Client: The target is large ribosomal subunit protein uL11 from the Terrabacteria group, possibly just one domain of it: MAKNKVTRVVKLQVRAGEASPATVGKDLGPLGINLMDFCRRYNAETEGRRGFVVPAEITVYEDRSFDLVTKMPTTASLLRHAAGLQAGSPRPGHQDAGSITREALREVARTKMPDLNTTDLAQAEKIIAGTARSMGLVIKD

The starting design is a nanobody, numbered sequentially along its chain: QLQLVESGGGLVQAGGSMRLSCAASRNIVFYSLGWHRQAPGKQRELVAKIYDTSPDYADSVKGRFTISRDNTKNTVYLQMNSLKVEDTAVYYCAAENVLTKKKYWGQGTQVTVSS

Computed backbone of the complex, before any changes:
């Protein structure tokens, strides 16, 4: 068969393992893709990452078929999770974050580097630190 | 590259106690950490693991062993009480990144329980 032409690329943030027509229908319903198929695929791919927010990139074709690529968890959800773990939270990622050590911030930066336009860890740390500050996290040494 | 270094092994009498430590070379916030052991002629087996505050234990060690972690020191511990001769093994520290699923192993420390 001839190639499917891409009609749209959509990016959507979804909690890992928790996609449903109720949670994604507003954003994906207008695209005409099979929502139940999306939810099954997204949840299967992200089951090992429950507790994080994992972005989906959806490529939609003329015949209403789609490709799904899941990304590394969002920087914000990595930072919340890390801050919660350092505080001994029973549900990391579900608390308002207070502080994060520089070491933990560096681990977030390492985790996100494939999604950043840099191969320099120091630059990645600056990017991640900016997000941490915008969330109200205090960076401790 | 995460490096893991075990310490605290040695010789102990049956009924005694011993504490193993494993120091990681980097922050462990996204790691599930644990202990495995391998007795001579046997397959390596999981002993205990912990990700956050939820430890999980092999049936053979429940009630006798306690795993804990100190994220500020990047260290995981195994407190072994009421030791039995069958606990004799090389004990390995293991870490798995919960996001990438990449696994790392320490070099092992010998624990010998004498009767």
């Amino acid at each position: 068969m001839a190639k499917n032409k891409v009609t749209r690329v959509v990016k959507l943030q979804v909690r890992a393992g928790e996609a449903s027509p109720a949670t994604v229908g507003k954003d994906l319903g207008p695209l005409g893709i099979n929502l139940m198929d999306f939810c099954r695929r997204y949840n299967a791919e992200t089951e090992g990452r429950r507790g994080f927010v994992v972005p989906a990139e959806i490529t939609v074709y003329e015949d209403r078929s789609f490709d799904l690529v899941t990304k590394m968890p969002t920087t914000a959800s990595l930072l919340r999770h890390a801050a919660g773990l350092q505080a001994g939270s029973p549900r990391p990622g579900h608390q308002d974050a207070g502080s994060i050590t520089r070491e933990a911030l560096r681990e977030v930066a390492r985790t996100k580097m494939p999604d950043l336009n840099t191969t320099d860890l120091a630059q990645a740390e600056k990017i991640i630190a900016g997000t941490a500050r915008s969330m109200g996290l205090v960076i401790k040494d | 590259q995460l490096q893991l270094v075990e310490s605290g092994g040695g010789l102990v009498q049956a009924g005694g106690s011993m504490r193993l430590s494993c120091a990681a070379s980097r922050n462990i916030v996204f790691y599930s950490l644990g202990w495995h052991r391998q007795a001579p002629g046997k397959q390596r087996e999981l002993v205990a693991k912990i990700y956050d505050t939820s430890p999980d234990y092999a049936d053979s060690v429940k009630g006798r062993f306690t795993i804990s972690r100190d994220n500020t020191k990047n260290t995981v511990y195994l407190q072994m009480n009421s030791l039995k001769v069958e606990d004799t093994a090389v004990y390995y520290c293991a870490a798995e990144n919960v996001l990438t699923k990449k696994k790392y192993w320490g070099q092992g420390t010998q624990v010998t329980v004498s009767s």

How does it sit?

Consultant: Every structure and outcome here is computed, not measured. The binder lies across a mostly helical surface. In CDR1, Phe30 nestles among target Phe52, Leu78, His81, Ala82, Glu107 and Val108, while Val29 touches target Ala82 and Leu85. Binder Asn27 lies along target Glu103, Ala104 and Glu107, and Arg26 forms a salt bridge with that Glu107. From CDR3, Leu99 meets target Phe52, Pro73, Leu78 and Thr111, and its backbone hydrogen-bonds to target Arg49.

Client: What does changing binder valine 29 to threonine do?

Consultant: The mutant scores below the starting design, our incumbent. Threonine keeps the contact with target Ala82 but loses Leu85. It has valine's shape with a hydroxyl replacing a methyl, which probably suits these nonpolar neighbours less well.

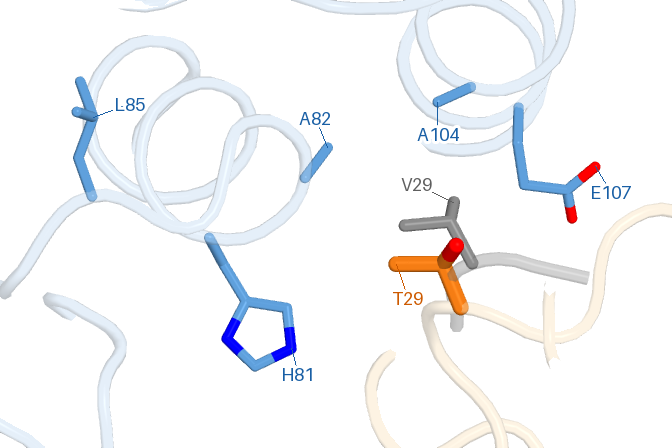
Valine 29 to threonine, with the old side chain gray, the new one orange, and target residues including His81, Ala82 and Leu85 blue. Throughout, dashed lines are the polar contacts of just the one model drawn; a bond that most other predictions lack is treated as absent in the text.

Client: And tyrosine 51 to tryptophan, in CDR2?

Consultant: Predicted affinity is essentially unchanged, so the incumbent stays. Tyrosine only grazes target Phe52 and His81, whereas the larger indole rests against both. However, binder Phe30 loses touch with target Ala82, which may offset the gain.

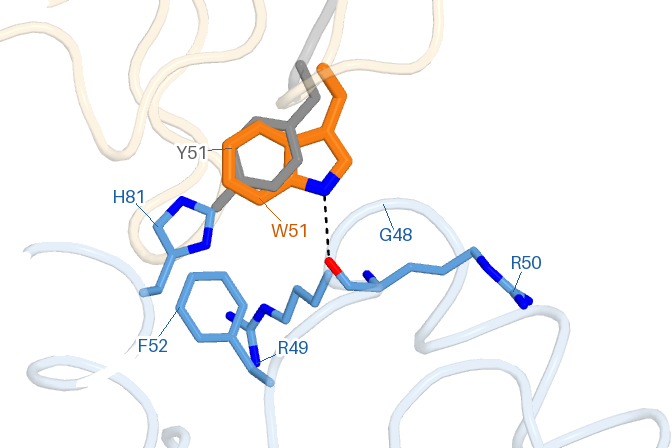
Tyrosine 51 to tryptophan near target Arg50, Phe52 and His81, with the old binder laid onto the new pose.

Client: What about threonine 100 to proline, in CDR3?

Consultant: The modelled interface deteriorates. Threonine brushes target Met72, while proline makes no lasting contact, and neighbouring binder Leu99 loses its backbone hydrogen bond to target Arg49. Proline's ring may force an unsuitable shape on the loop here.

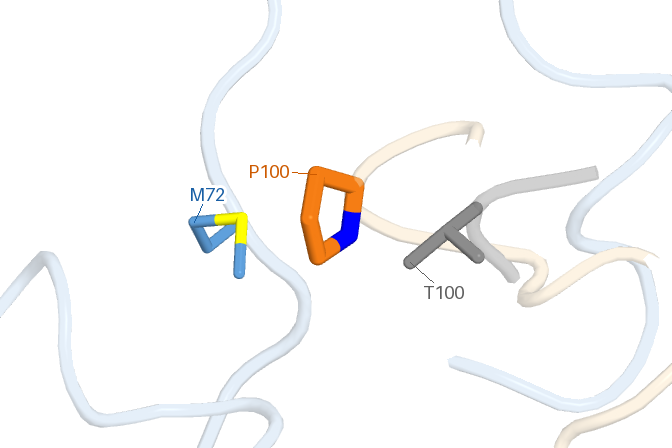
Threonine 100 to proline beside target Met72.

Client: How does phenylalanine 30 to leucine fare?

Consultant: It scores level with the incumbent and is not kept. Leucine retains target Phe52, Glu107 and Val108, gives up Leu78, His81 and Ala82, and reaches Thr111. Binder Tyr31 gains a hydrogen bond to target Glu107, and binder Val98 meets target Phe52. Against that, binder Asn27 leaves Glu107, and framework Asn74 loses a hydrogen bond to target Glu103. The exchanges appear to cancel.

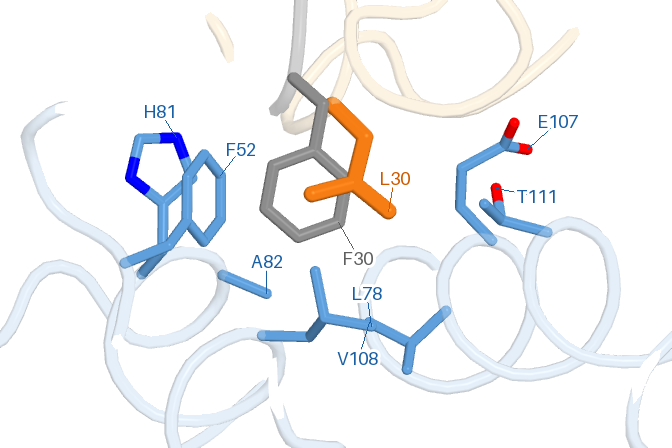
Phenylalanine 30 to leucine among target Phe52, Leu78, Glu107, Val108 and Thr111.

Client: And threonine 53 to asparagine, in CDR2?

Consultant: The modelled interface holds steady, and the incumbent remains. Threonine's faint contacts with target Gly88 and Pro90 disappear, as does binder Phe30's contact with target Ala82. They seem to contribute little.

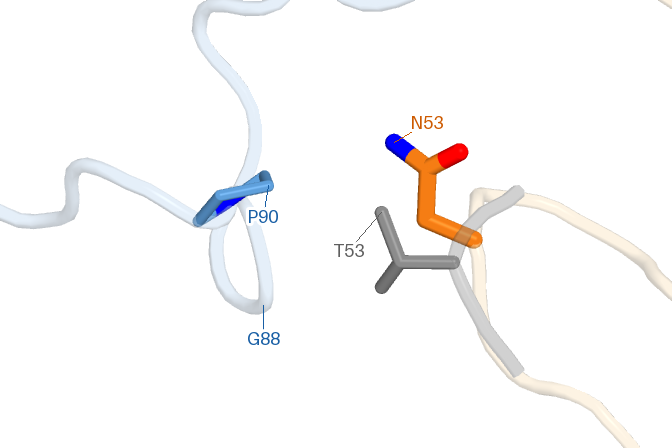
Threonine 53 to asparagine near target Gly88 and Pro90.

Client: What happens with leucine 99 to proline?

Consultant: Predicted affinity increases, and this mutant becomes the incumbent. Proline preserves leucine's contacts with target Phe52, Pro73, Leu78 and Thr111, along with the backbone hydrogen bond to Arg49. Binder Val98 also settles against target Phe52. Plausibly, the ring holds CDR3 in a fitting shape while still offering a nonpolar surface to this hydrophobic patch.

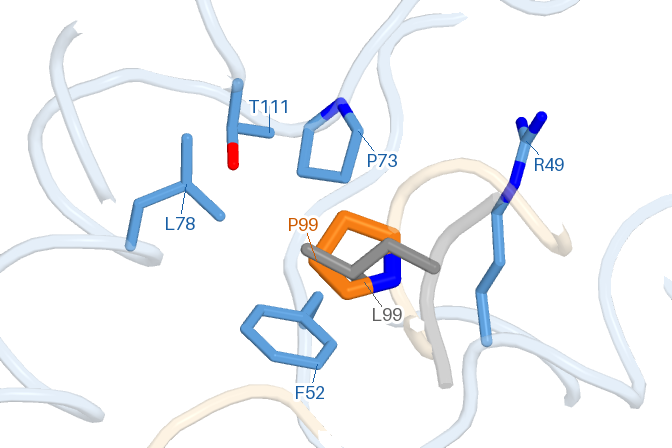
Leucine 99 to proline among target Arg49, Phe52, Pro73, Leu78 and Thr111.

Client: With Pro99 in place, what does tyrosine 51 to tryptophan do?

Consultant: The modelled interface improves, so Trp51 joins Pro99 in the incumbent. Tyrosine here leans on target His81 alone, while tryptophan spans His81 and Phe52, its broad ring probably suiting those aromatic neighbours. The same substitution is neutral alongside Leu99, so its value seems to depend on CDR3.

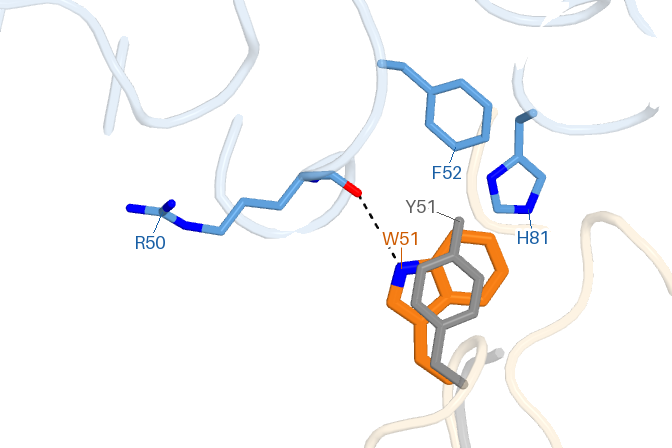
Tyrosine 51 to tryptophan beside target Arg50, Phe52 and His81.

Client: And the binder's aspartate 52 to phenylalanine?

Consultant: That scores far below the incumbent. Aspartate only skims target His81, and phenylalanine makes fuller contact with it, so the contacts do not explain the drop. One possibility is that the hydrophobic ring remains largely exposed to water.

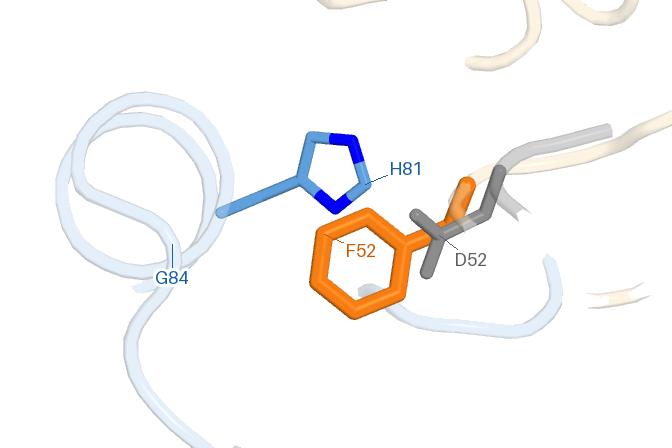
Binder aspartate 52 to phenylalanine near target His81 and Gly84.

Client: What about tryptophan 51 to phenylalanine?

Consultant: Predicted affinity decreases, and tryptophan stays. Both rings touch target Phe52 and His81, and binder Asp52 even gains a hydrogen bond to His81, so the contacts alone give no reason. The indole may help through its greater area or its ring NH.

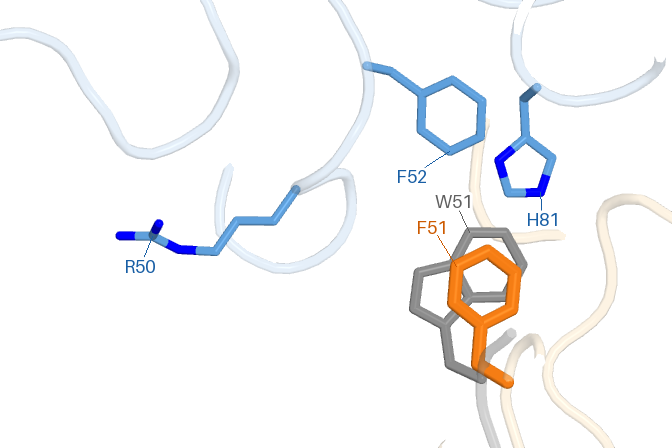
Tryptophan 51 to phenylalanine beside target Arg50, Phe52 and His81.

Client: How does phenylalanine 30 to leucine fare on this incumbent?

Consultant: It scores above it, and Leu30 is carried forward with Trp51 and Pro99. Leucine again trades target Leu78, His81 and Ala82 for Thr111, keeping Phe52, Glu107 and Val108. Binder Tyr31 again touches and hydrogen-bonds to target Glu107 as binder Asn27 withdraws from it. This time, binder Asn97 also gains a hydrogen bond to target Thr111. The smaller side chain may let the altered loops seat more closely.

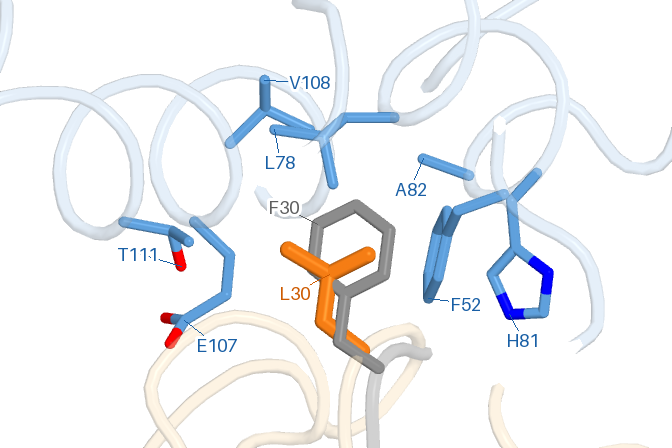
Phenylalanine 30 to leucine among target Phe52, His81, Glu107, Val108 and Thr111.

Client: What does valine 29 to asparagine do?

Consultant: The modelled interface deteriorates. In the incumbent, valine rests on target Ala82 and its backbone hydrogen-bonds to His81. Asparagine replaces these with a hydrogen bond to the backbone of Ala82, a residue that binder Leu30 now touches too. As with threonine, a polar group seems a poor exchange for valine's nonpolar fit.

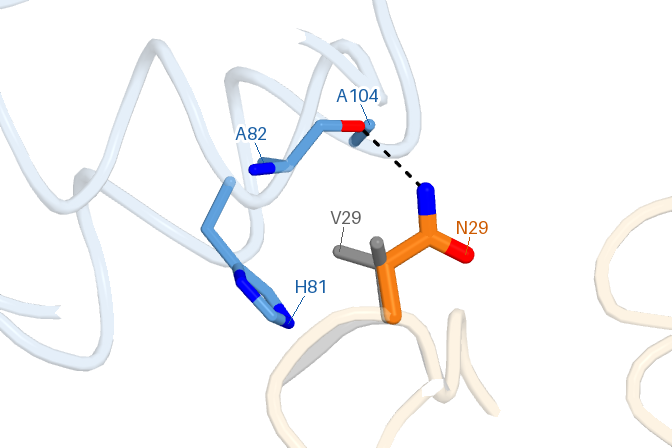
Valine 29 to asparagine near target His81, Ala82 and Ala104.

Client: And lysine 101 to aspartate, in CDR3?

Consultant: Predicted affinity stays about the same, so lysine remains. It sits near target Arg49, positive beside positive. Aspartate removes that pairing but forms no stable contact of its own, which suggests that any repulsion costs little.

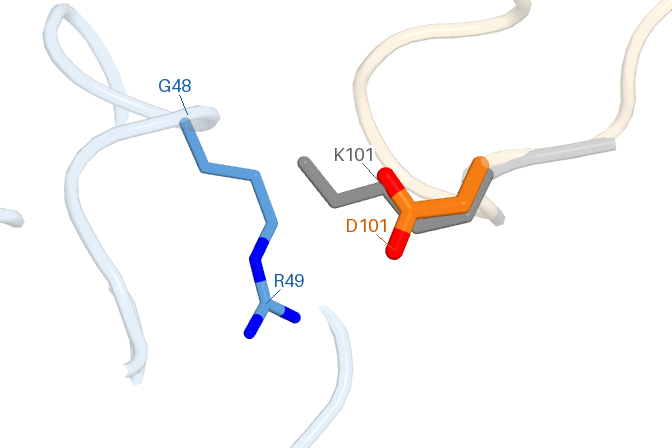
Lysine 101 to aspartate near target Gly48 and Arg49.

Client: What about its neighbour, lysine 102 to glutamate?

Consultant: The mutant roughly ties with the incumbent and is not adopted. Neither side chain engages the target consistently, so charge here probably matters little. Binder Val98 loses contact with target Arg49, at no evident cost.

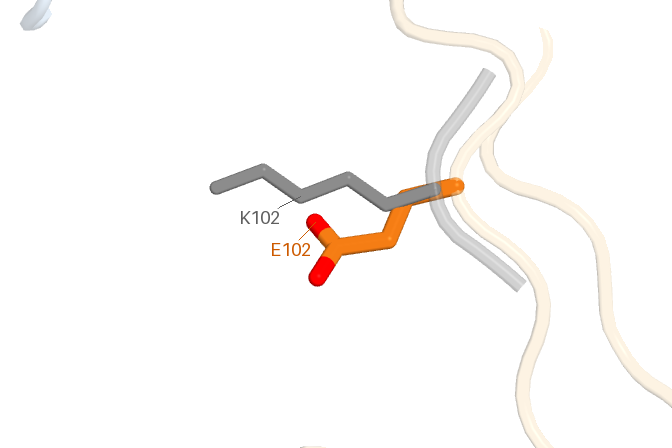
Lysine 102 to glutamate, with no target residue close enough to be drawn.

Client: How about valine 29 to tyrosine?

Consultant: It scores far below the incumbent. The prediction cannot place this mutant reliably, so nothing can be said of what replaces valine's contacts with target His81 and Ala82. A bulky ring may simply not fit so close to the helix.

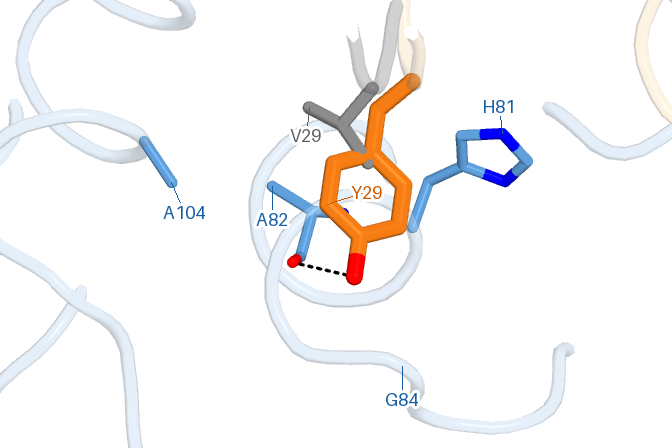
Valine 29 to tyrosine, with target His81, Ala82, Gly84 and Ala104.

Client: What happens with asparagine 27 to tryptophan?

Consultant: Predicted affinity decreases sharply. Asparagine lies against target Glu103 and Ala104; tryptophan touches and hydrogen-bonds to Glu103 but leaves Ala104. Binder Val29 loses its backbone hydrogen bond to target His81, and binder Leu30 and Tyr31 no longer press against target Glu107. New contacts form instead, from binder Val29 and Asp52 to target Leu85 and from Leu30 to target Ala82. This suggests that the large ring pushes CDR1 out of position.

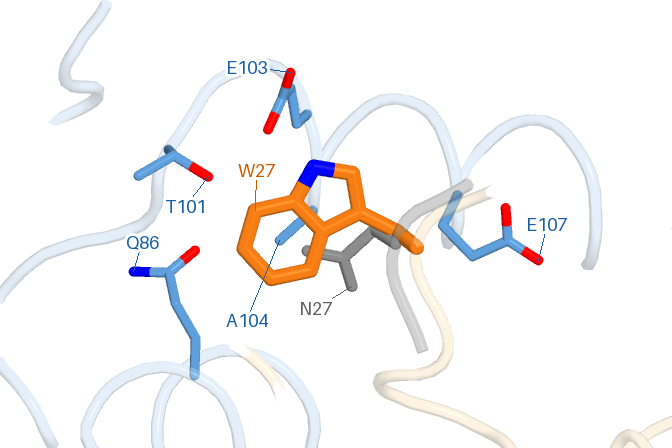
Asparagine 27 to tryptophan near target Thr101, Glu103, Ala104 and Glu107.

Client: And the binder's aspartate 52 to arginine?

Consultant: The modelled interface neither improves nor deteriorates, so aspartate stays. Arginine keeps the contact with target His81 and adds a hydrogen bond to it. Since a large, oppositely charged residue is tolerated, phenylalanine's problem may be its rigid, nonpolar ring, although that comparison involves an earlier incumbent.

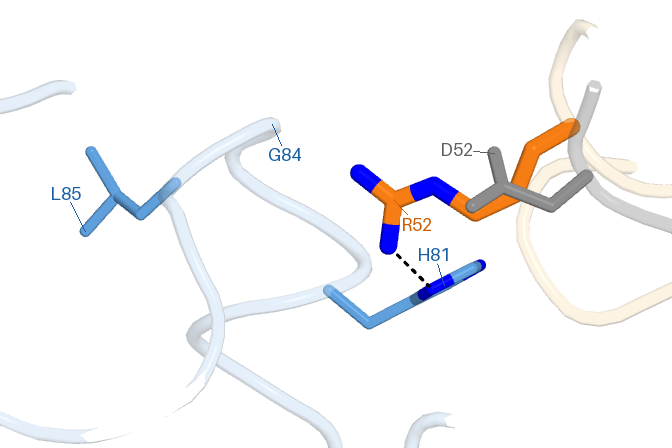
Binder aspartate 52 to arginine near target His81, Gly84 and Leu85.

Client: What does asparagine 27 to phenylalanine do?

Consultant: This mutant scores below the incumbent. Phenylalanine keeps target Glu103 and Ala104 and adds Glu107. Binder Arg26 also closes against Glu107, and binder Lys101 against target Arg49. But binder Tyr31 loses both its hydrogen bond and its close fit with Glu107. As with tryptophan, a ring here seems to gain contacts at Tyr31's expense.

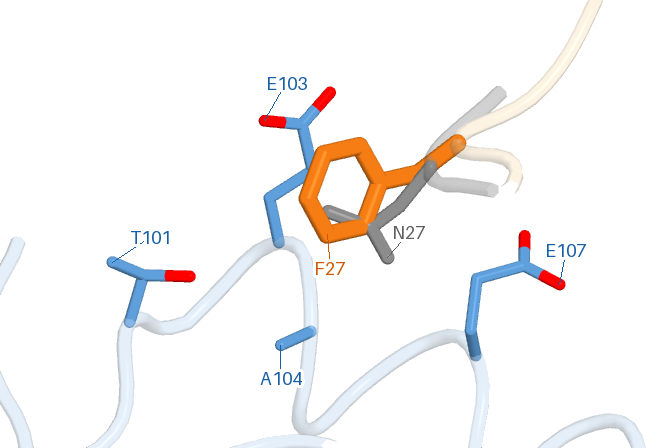
Asparagine 27 to phenylalanine near target Thr101, Glu103, Ala104 and Glu107.

Client: Which design comes out best overall?

Consultant: The one combining phenylalanine 30 to leucine, tyrosine 51 to tryptophan and leucine 99 to proline: QLQLVESGGGLVQAGGSMRLSCAASRNIVLYSLGWHRQAPGKQRELVAKIWDTSPDYADSVKGRFTISRDNTKNTVYLQMNSLKVEDTAVYYCAAENVPTKKKYWGQGTQVTVSS

It scores far above the starting design, and its interface is predicted with confidence.

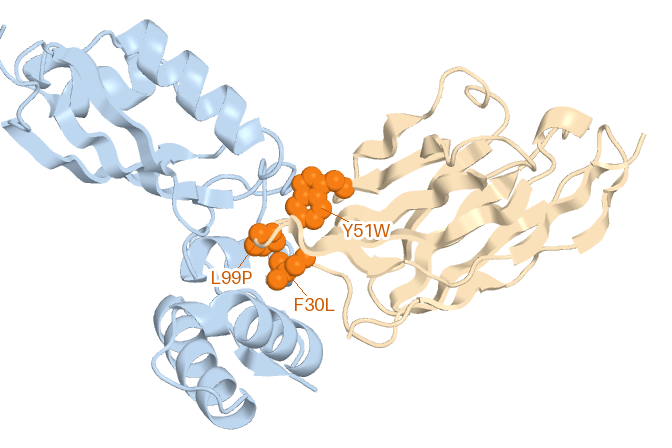
The whole final complex, with the target pale blue, the binder pale orange and the side chains that differ from the start as orange spheres.

Client: So what does this target want from a binder?

Consultant: The predictions favor nonpolar side chains from all three CDRs converging on target Phe52. Leucine at binder position 30 also covers target Val108 and Thr111, and proline at 99 reaches target Pro73 and Leu78. Tryptophan at 51 extends to target His81 and hydrogen-bonds to the backbone of Arg50. Context matters, since Trp51 and Leu30 are each neutral on the starting design.

Around that core, the predictions favor small, nonpolar valine at 29 against target Ala82 and compact asparagine at 27. Polar links complete the modelled interface, from binder Arg26 and Tyr31 to target Glu107 and from binder Asn97 to target Thr111, though no mutant tests these positions directly.

On the binder, they argue against polar or bulky residues at 29, aromatic rings at 27, phenylalanine at 51 or 52, and proline at 100. Reversing the charge at 52, 101 or 102 brings no predicted gain.